The target was corrinoid adenosyltransferase.

Target sequence: MRIYTKYGDKGFTRLYGGDRVSKTHIRVEAYGTMDELCSHLGYVVSEMRDYPILDDLRLECEEIQQHLFDCGSDLATPRELRPYKQEPANVSWLEERMDEYMHIPPKIDRFIIPGGHRIASLLHVARTMTRRLERRMVAVIEAEEAVNEIGLIYINRLSDYFFVLARLVNDRLEEPDTVYKRSAKIFREKK

Starting minibinder: MYEDLIDLLILQARHGRRQDPDLDPSDFAEFYREARRILRDYFEDSGDEEEFREALEEFEEEFSEAMEEFGFGGEDVEDIFRSDR

Predicted structure:
């Protein structure tokens, strides 16, 4: 199948038969967002190197970069050419990490907004990038194109993981989460 | 726009449940009331009742999905939504 024609230098690709396909095709957008997230996480990793108390979390973020590269490879590779690389064990791994970390920071009792230490803030940026990526992967599915379902589940869990990690970073570095000033209590205090 | 606000609110419902698995539907009544108030405030200056109604509907749909994941039944979720009345 010929995807490119003489119109490629103007940001369009013509398929045989006269059809045009934008370089911003929904799958290309999903892959690009995956790449952005992986790159941003590389920045987070580099910032964490200045804080030995975060070394375990830094190693986890480096591992997540490997997982993201596999998610991107699955997005870019026709499923009939090879098995998908992202696997259920990596979803379980995220869940186990979150389960371990949930009990360390104080229980939330008011809404928080992104903030605290600069590393926690960068993790909140990673969280929102992950949410955008998830929406773009869903758009691929809605266009009836194949997506590794395990990869989508992984991305869904990853956004929660970054929220948990941002709270843990703030706790370890003794920087308070940023509480939304207009928030009242969000859970019943007692019975 | 309001989708990102809804995402942040729902994420905190999930986070709270993960921190305390014993939270029950009545514990989430305060959460719902406060989240609804924040959504209302988001649209207060615009006065756009239709957009607020759409945002609240989307929030309640996602909130119901989260409550179902926690193991709550539909009647429990209905009672939470009524708690603001």
């Amino acid at each position: 199948m010929r995807i490119y024609t003489k119109y490629g230098d103007k940001g369009f690709t013509r398929l045989y038969g006269g059809d045009r396909v934008s370089k911003t095709h929904i799958r290309v957008e999903a892959y690009g967002t995956m790449d952005e997230l992986c790159s941003h996480l590389g920045y987070v990793v580099s910032e964490m190197r200045d804080y030995p108390i975060l070394d375990d979390l830094r190693l986890e973020c480096e591992e997540i970069q490997q997982h993201l590269f596999d998610c991107g490879s699955d997005l870019a590779t026709p499923r009939e050419l090879r098995p998908y690389k992202q696997e259920p064990a990596n979803v379980s791994w995220l869940e186990e990490r979150m389960d371990e970390y949930m009990h360390i920071p104080p229980k939330i009792d008011r809404f928080i907004i992104p903030g605290g230490h600069r590393i926690a803030s960068l993790l909140h940026v990673a969280r929102t990038m992950t949410r955008r990526l998830e929406r773009r992967m869903v758009a691929v599915i809605e266009a009836e194109e194949a997506v590794n379902e395990i990869g989508l589940i992984y991305i869904n869990r990853l956004s929660d993981y970054f929220f948990v990690l941002a709270r843990l970073v703030n706790d370890r570095l003794e920087e308070p989460d940023t509480v939304y000033k207009r928030s009242a209590k969000i859970f019943r205090e007692k019975k | 726009m309001y989708e990102d606000l809804i995402d942040l609110l729902i994420l905190q419902a999930r986070h709270g449940r993960r921190q305390d698995p014993d939270l029950d539907p009545s514990d989430f009544a305060e959460f719902y009331r406060e989240a609804r108030r924040i959504l209302r405030d988001y649209f207060e200056d615009s006065g756009d009742e239709e957009e607020f109604r759409e945002a609240l509907e989307e929030f309640e749909e996602e909130f119901s999905e989260a409550m179902e994941e926690f193991g709550f039944g539909g009647e429990d979720v209905e009672d939470i939504f009524r708690s603001d009345r």

All structures and mutation effects here came from computational prediction, and none was measured.

## Design 1: S26→P and D27→N

In the binder's second helix, S26 grazed target R188, and D27 lightly touched target I186, F187 and R188. Mutating both was predicted to be neutral, so the starting sequence remained the baseline. P26 had no steady contact, while N27 hydrogen-bonded to the R188 backbone. The original contacts were probably too marginal to matter much.

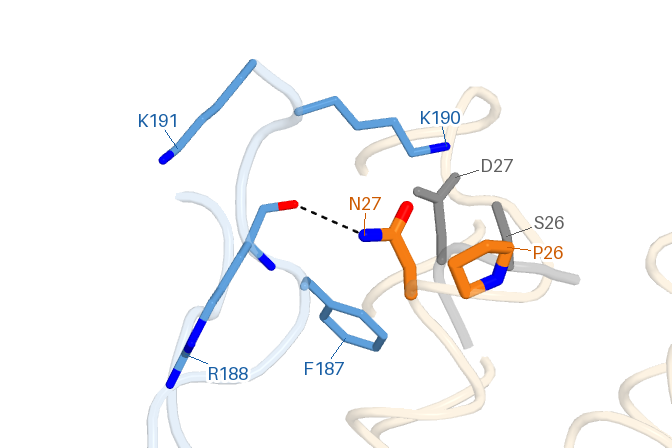
S26→P and D27→N near target F187, R188 and K190, with old side chains gray, new ones orange and target residues blue. Throughout, dashed lines are the polar contacts of just the one model drawn; only those that persist from model to model count as bonds in the text.

## Design 2: D22→S and E30→N

Binder loop residue D22 had no steady contact, and E30 in helix 2 rested against target R188. Computed binding went up, and both mutations entered the baseline. S22 formed a backbone hydrogen bond with target K190. N30 kept the R188 contact and hydrogen-bonded to the backbone of target K185 and I186. Either mutation may have helped secure the target's C-terminal loop.

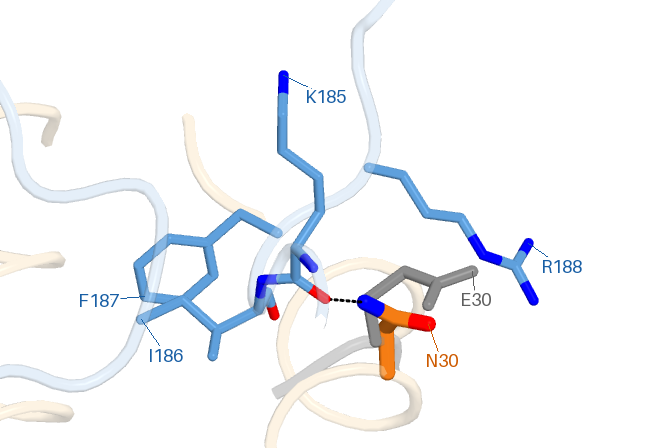
E30→N beside target K185, I186, F187 and R188.

## Design 3: R14→A and D20→E

R14, in the binder's first helix, brushed target D160, while loop residue D20 formed a salt bridge with target K107. Predicted affinity was lower. A14 made no lasting contact, and E20 touched K107 without the bridge, suggesting that the longer acid fitted less well. Binder N30 also lost its hydrogen bonds to the target backbone.

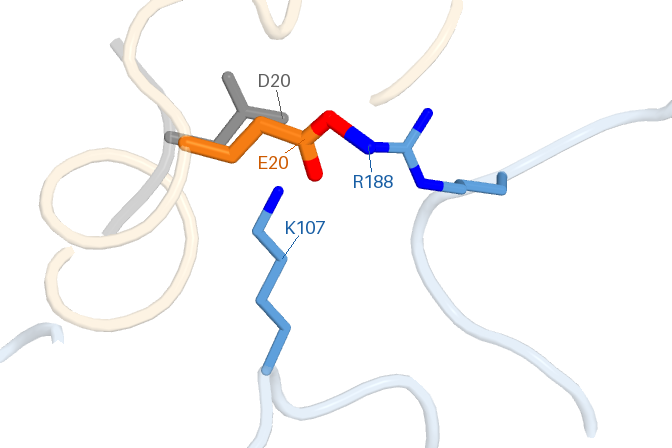
D20→E near target K107 and R188.

## Design 4: S22→W and A35→R

Binder S22 had a backbone hydrogen bond with target K190, and A35 in helix 2 sat against target F111. The design underperformed badly in silico. W22 lay against K190 without that bond, R35 still met F111, and the salt bridge from binder D24 to K190 disappeared. A long, charged residue may have suited the aromatic F111 poorly, though the bulky tryptophan could also have been responsible.

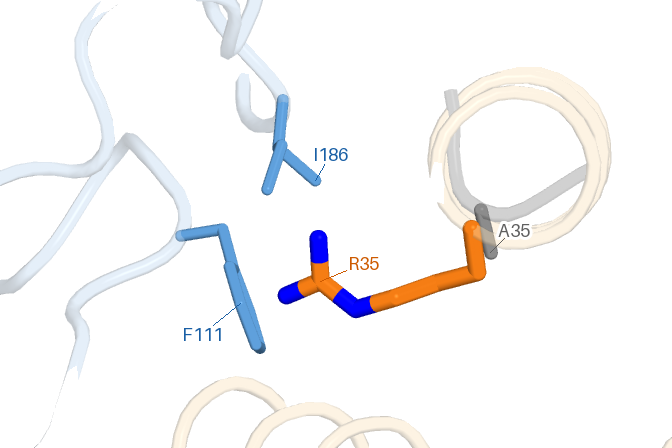
A35→R near target F111 and I186.

## Design 5: L9→M and H15→L

In binder helix 1, L9 touched target F111. H15 nestled among target M102, I108, F163, V164 and R167, hydrogen-bonding to the last. Computed binding was essentially unchanged, and neither mutation was kept. M9 still met F111, and L15 retained only M102, I108 and R167, without the hydrogen bond. New contacts, including binder L8 with target F163, may have offset the losses.

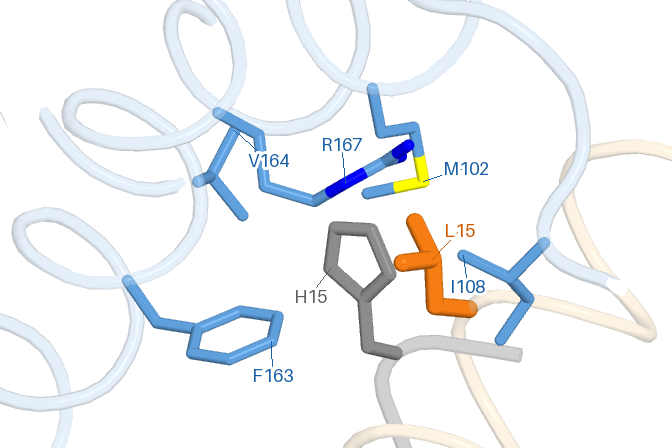
H15→L among target M102, I108, F163, V164 and R167.

## Design 6: F31→I and R37→E

In binder helix 2, F31 contacted target F111, I186 and F187 and shared a backbone hydrogen bond with I186. R37 hydrogen-bonded to the backbone of target R182. The pair was predicted to be deleterious. I31 lost F111 and the backbone bond, and E37 had no steady partner. Isoleucine probably lacked the ring's reach, and glutamate could not donate arginine's hydrogen bond.

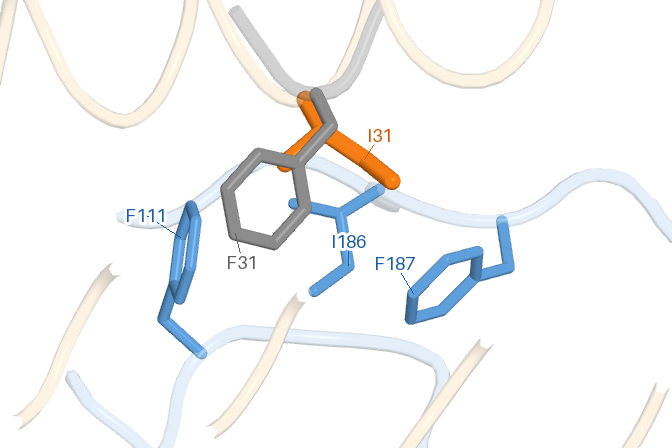
F31→I beside target F111, I186 and F187.

## Design 7: Q12→W and D27→Q

Q12 in binder helix 1 lay against target F111, I112 and F163 and hydrogen-bonded to the I112 backbone. Binder D27 now formed a salt bridge with target K190. Predicted affinity was much lower. W12 kept the same neighbors but lost the hydrogen bond, while Q27 traded the bridge for a bond to the target R188 backbone. A similar amide at 27 had been tolerated in design 1, so the tryptophan seemed the likelier cause, although the baseline had since changed.

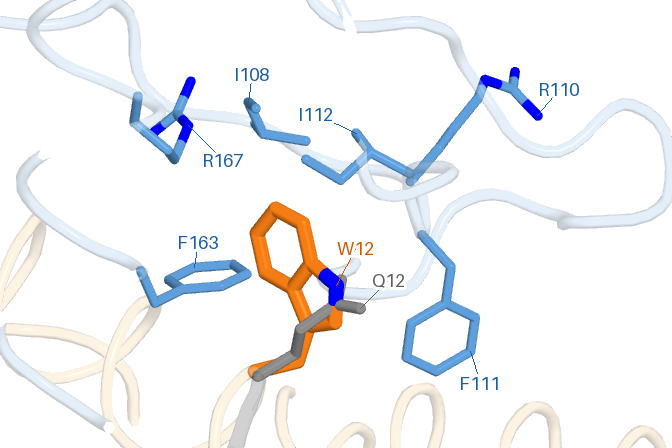
Q12→W near target F111, I112 and F163.

## Design 8: R18→V and F31→V

R18 in binder helix 1 touched target M102 and formed a salt bridge with target D99, while binder F31 spanned target F111, I186 and F187. Computed binding went down. V18 met M102 and H103 but could not form the bridge. V31 kept its backbone bond to I186 yet, like isoleucine, missed F111, again suggesting that a smaller side chain underfilled this site.

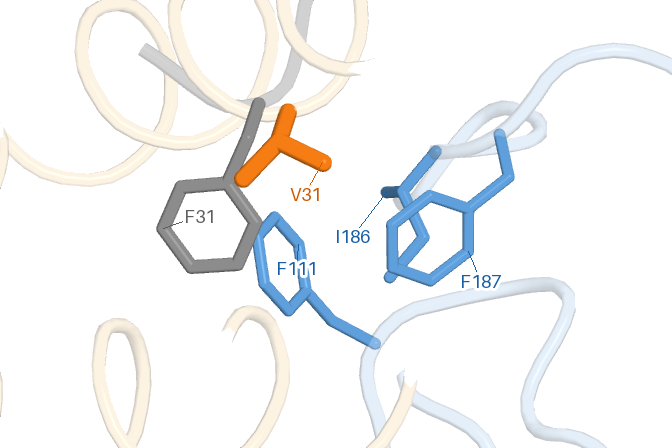
F31→V beside target F111, I186 and F187.

## Design 9: D7→T and R37→I

D7 in binder helix 1 formed salt bridges with target R131 and R135, and binder R37 bonded to the target R182 backbone. This design underperformed the baseline in silico. T7 hydrogen-bonded to R131 alone, I37 had no steady contact, and binder N30 lost its bonds to the target backbone. An uncharged threonine was probably a poorer match for the arginines, though any of these losses could have contributed.

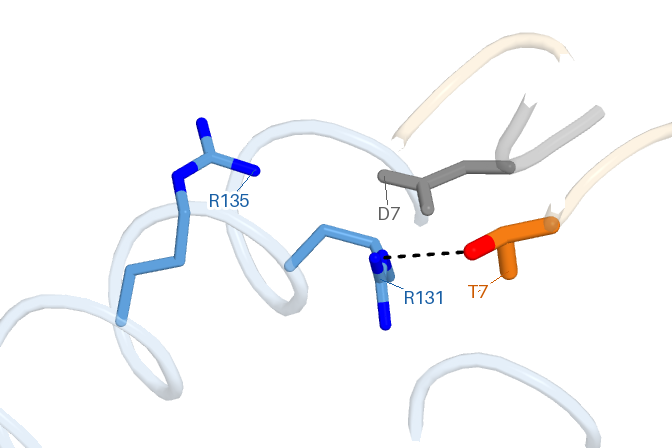
D7→T facing target R131 and R135.

## Design 10: Q19→M and D20→Y

At the end of binder helix 1, Q19 hydrogen-bonded to the backbone of target M102, P106 and I108, while neighboring D20 paired with target K107. Predicted affinity was lower. M19 touched K107 and I108 without hydrogen bonds. Y20 met K107 and F187 and bonded to the I108 backbone, which apparently did not replace the lost amide network and salt bridge.

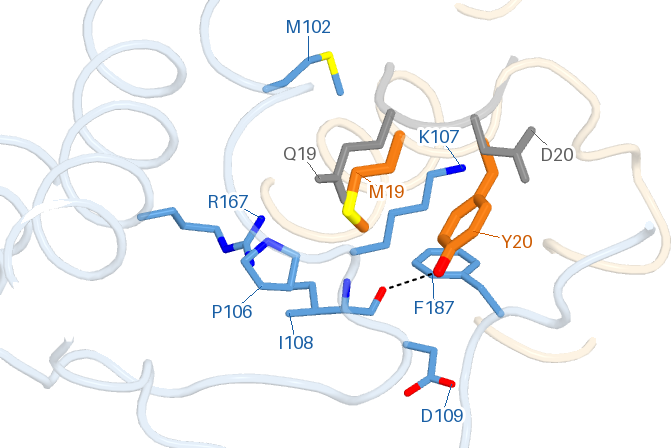
Q19→M and D20→Y near target M102, P106, K107, I108 and F187.

## Design 11: L9→M and N30→I

Binder L9 contacted target F111, while N30 touched target R188 and hydrogen-bonded to the backbone of K185 and I186. The mutations were predicted to be beneficial, and both joined the baseline. M9 stayed on F111, and I30 exchanged the hydrogen bonds for contact with target I186, F187 and R188. Binder S22 gained a hydrogen bond to target K190. Extra nonpolar coverage at 30 was a plausible explanation, since L9→M had appeared in a neutral pair, but neither mutation was tested alone.

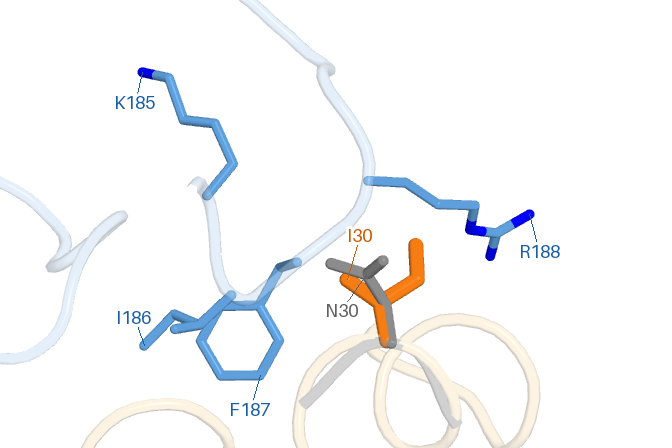
N30→I beside target K185, I186, F187 and R188.

## Design 12: Q19→L and D24→H

Binder Q19 bonded to the backbone of target M102, P106 and I108, and loop residue D24 now formed a salt bridge with target R188. Computed binding fell. L19 touched only target M102 and H103, H24 skimmed target K191, and binder D20 lost its bridge to target K107. Like methionine, leucine could not supply side-chain hydrogen bonds, which probably contributed alongside the lost charge pairs.

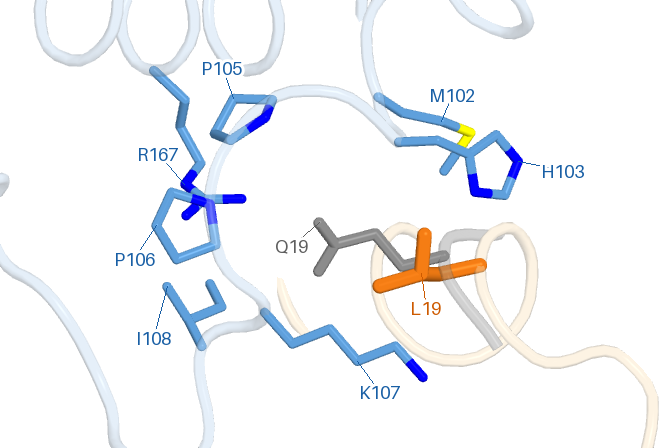
Q19→L near target M102, H103, P106 and I108.

## Design 13: L8→Q and R18→L

In binder helix 1, L8 sat against target P114 and F163, and R18 now touched only target M102. The pair was predicted to be strongly deleterious. Q8 hydrogen-bonded to target R127 and the I112 backbone but left F163, while L18 kept M102. Binder Q12 and H15 also lost contacts. A polar group in leucine's hydrophobic site may have unsettled the helix's fit.

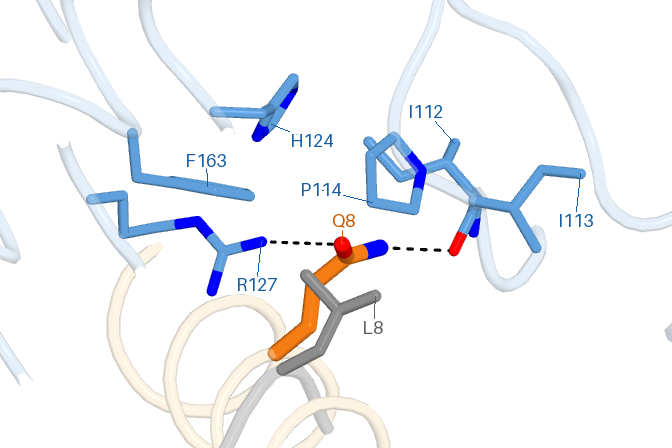
L8→Q near target I112, P114, R127 and F163.

## Design 14: D24→N and E34→D

Binder D24 paired with target R188. E34 in helix 2 contacted target F111, S183, A184 and I186 and hydrogen-bonded to the A184 backbone. The design underperformed in silico. D34 preserved those contacts and added a hydrogen bond to S183, whereas N24 only grazed R188. Binder S22 and D27 lost hydrogen bonds too, so removing the charge at 24 may have loosened this region.

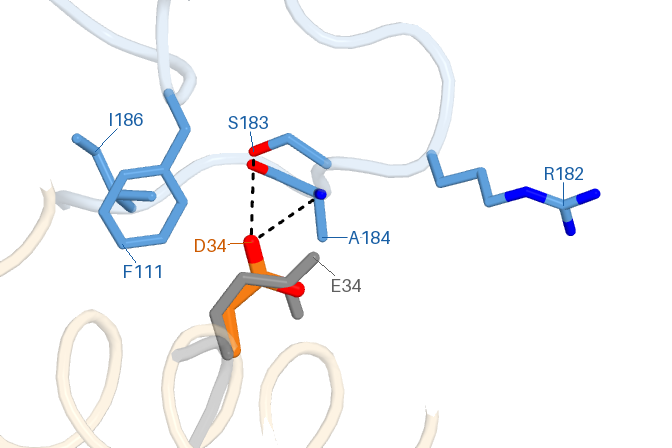
E34→D beside target F111, S183, A184 and I186.

## Design 15: L8→K and R37→S

Binder L8 lay against target P114 and F163, and R37 bonded to the target R182 backbone. Predicted affinity was far lower. K8 made only glancing contact with target R127, and S37 had no steady partner. Lysine probably suited a hydrophobic site beside an arginine poorly. The drop was larger than in the other designs that replaced R37, which also pointed toward position 8.

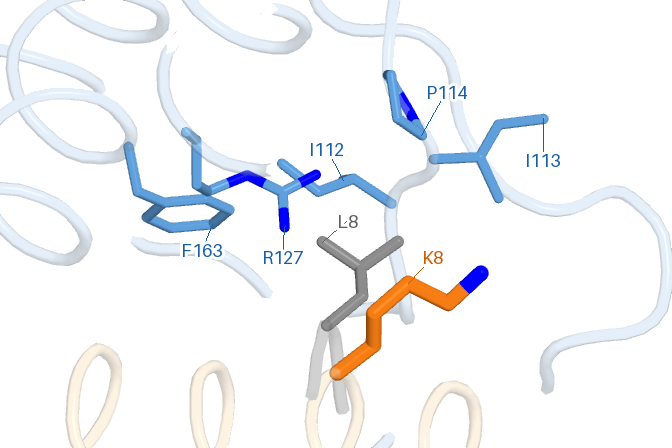
L8→K near target P114, R127 and F163.

## The overall best design

Design 11 was the best, carrying L9→M, D22→S and E30→I relative to the start. It had higher predicted affinity and a confidently modelled interface.

Final sequence: MYEDLIDLMILQARHGRRQDPSLDPSDFAIFYREARRILRDYFEDSGDEEEFREALEEFEEEFSEAMEEFGFGGEDVEDIFRSDR

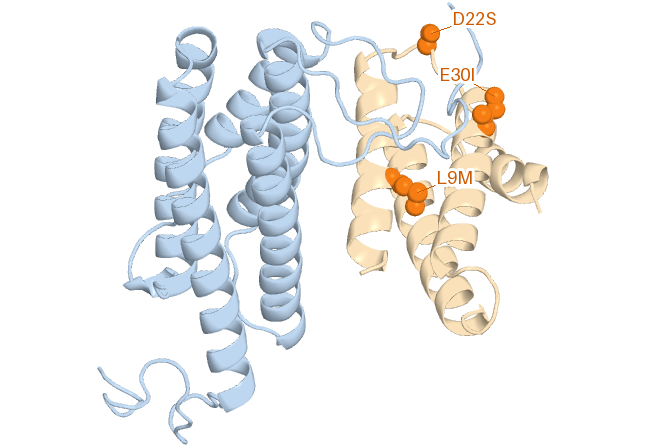
The final complex, with the target pale blue, the binder pale orange and side chains that differ from the start as orange spheres.

## What the predictions favored

Because mutations came in pairs, preferences at single positions were inferences. The models favored hydrophobic coverage of the target: binder L8 against P114 and F163, leucine or methionine at 9 against F111, and aromatic F31 spanning F111, I186 and F187. Isoleucine at 30 appeared to extend that coverage along the target's C-terminal loop.

Exposed target backbone seemed to call for hydrogen-bond donors, with binder Q12 at I112, Q19 at the M102–I108 stretch and R37 at R182. Basic target residues favored aspartates: binder D7 for R131 and R135, D20 for K107, and D24 for R188. Binder positions 15, 26 and 27 tolerated the substitutions in the neutral designs, and small S22 suited the loop beside target K190.

The largest predicted losses accompanied polar or charged residues at binder position 8, tryptophan at 12, and the combination of W22 and R35. The predictions also argued against shrinking F31, making position 19 nonpolar, replacing R37 or removing the charges at 7, 20 and 24.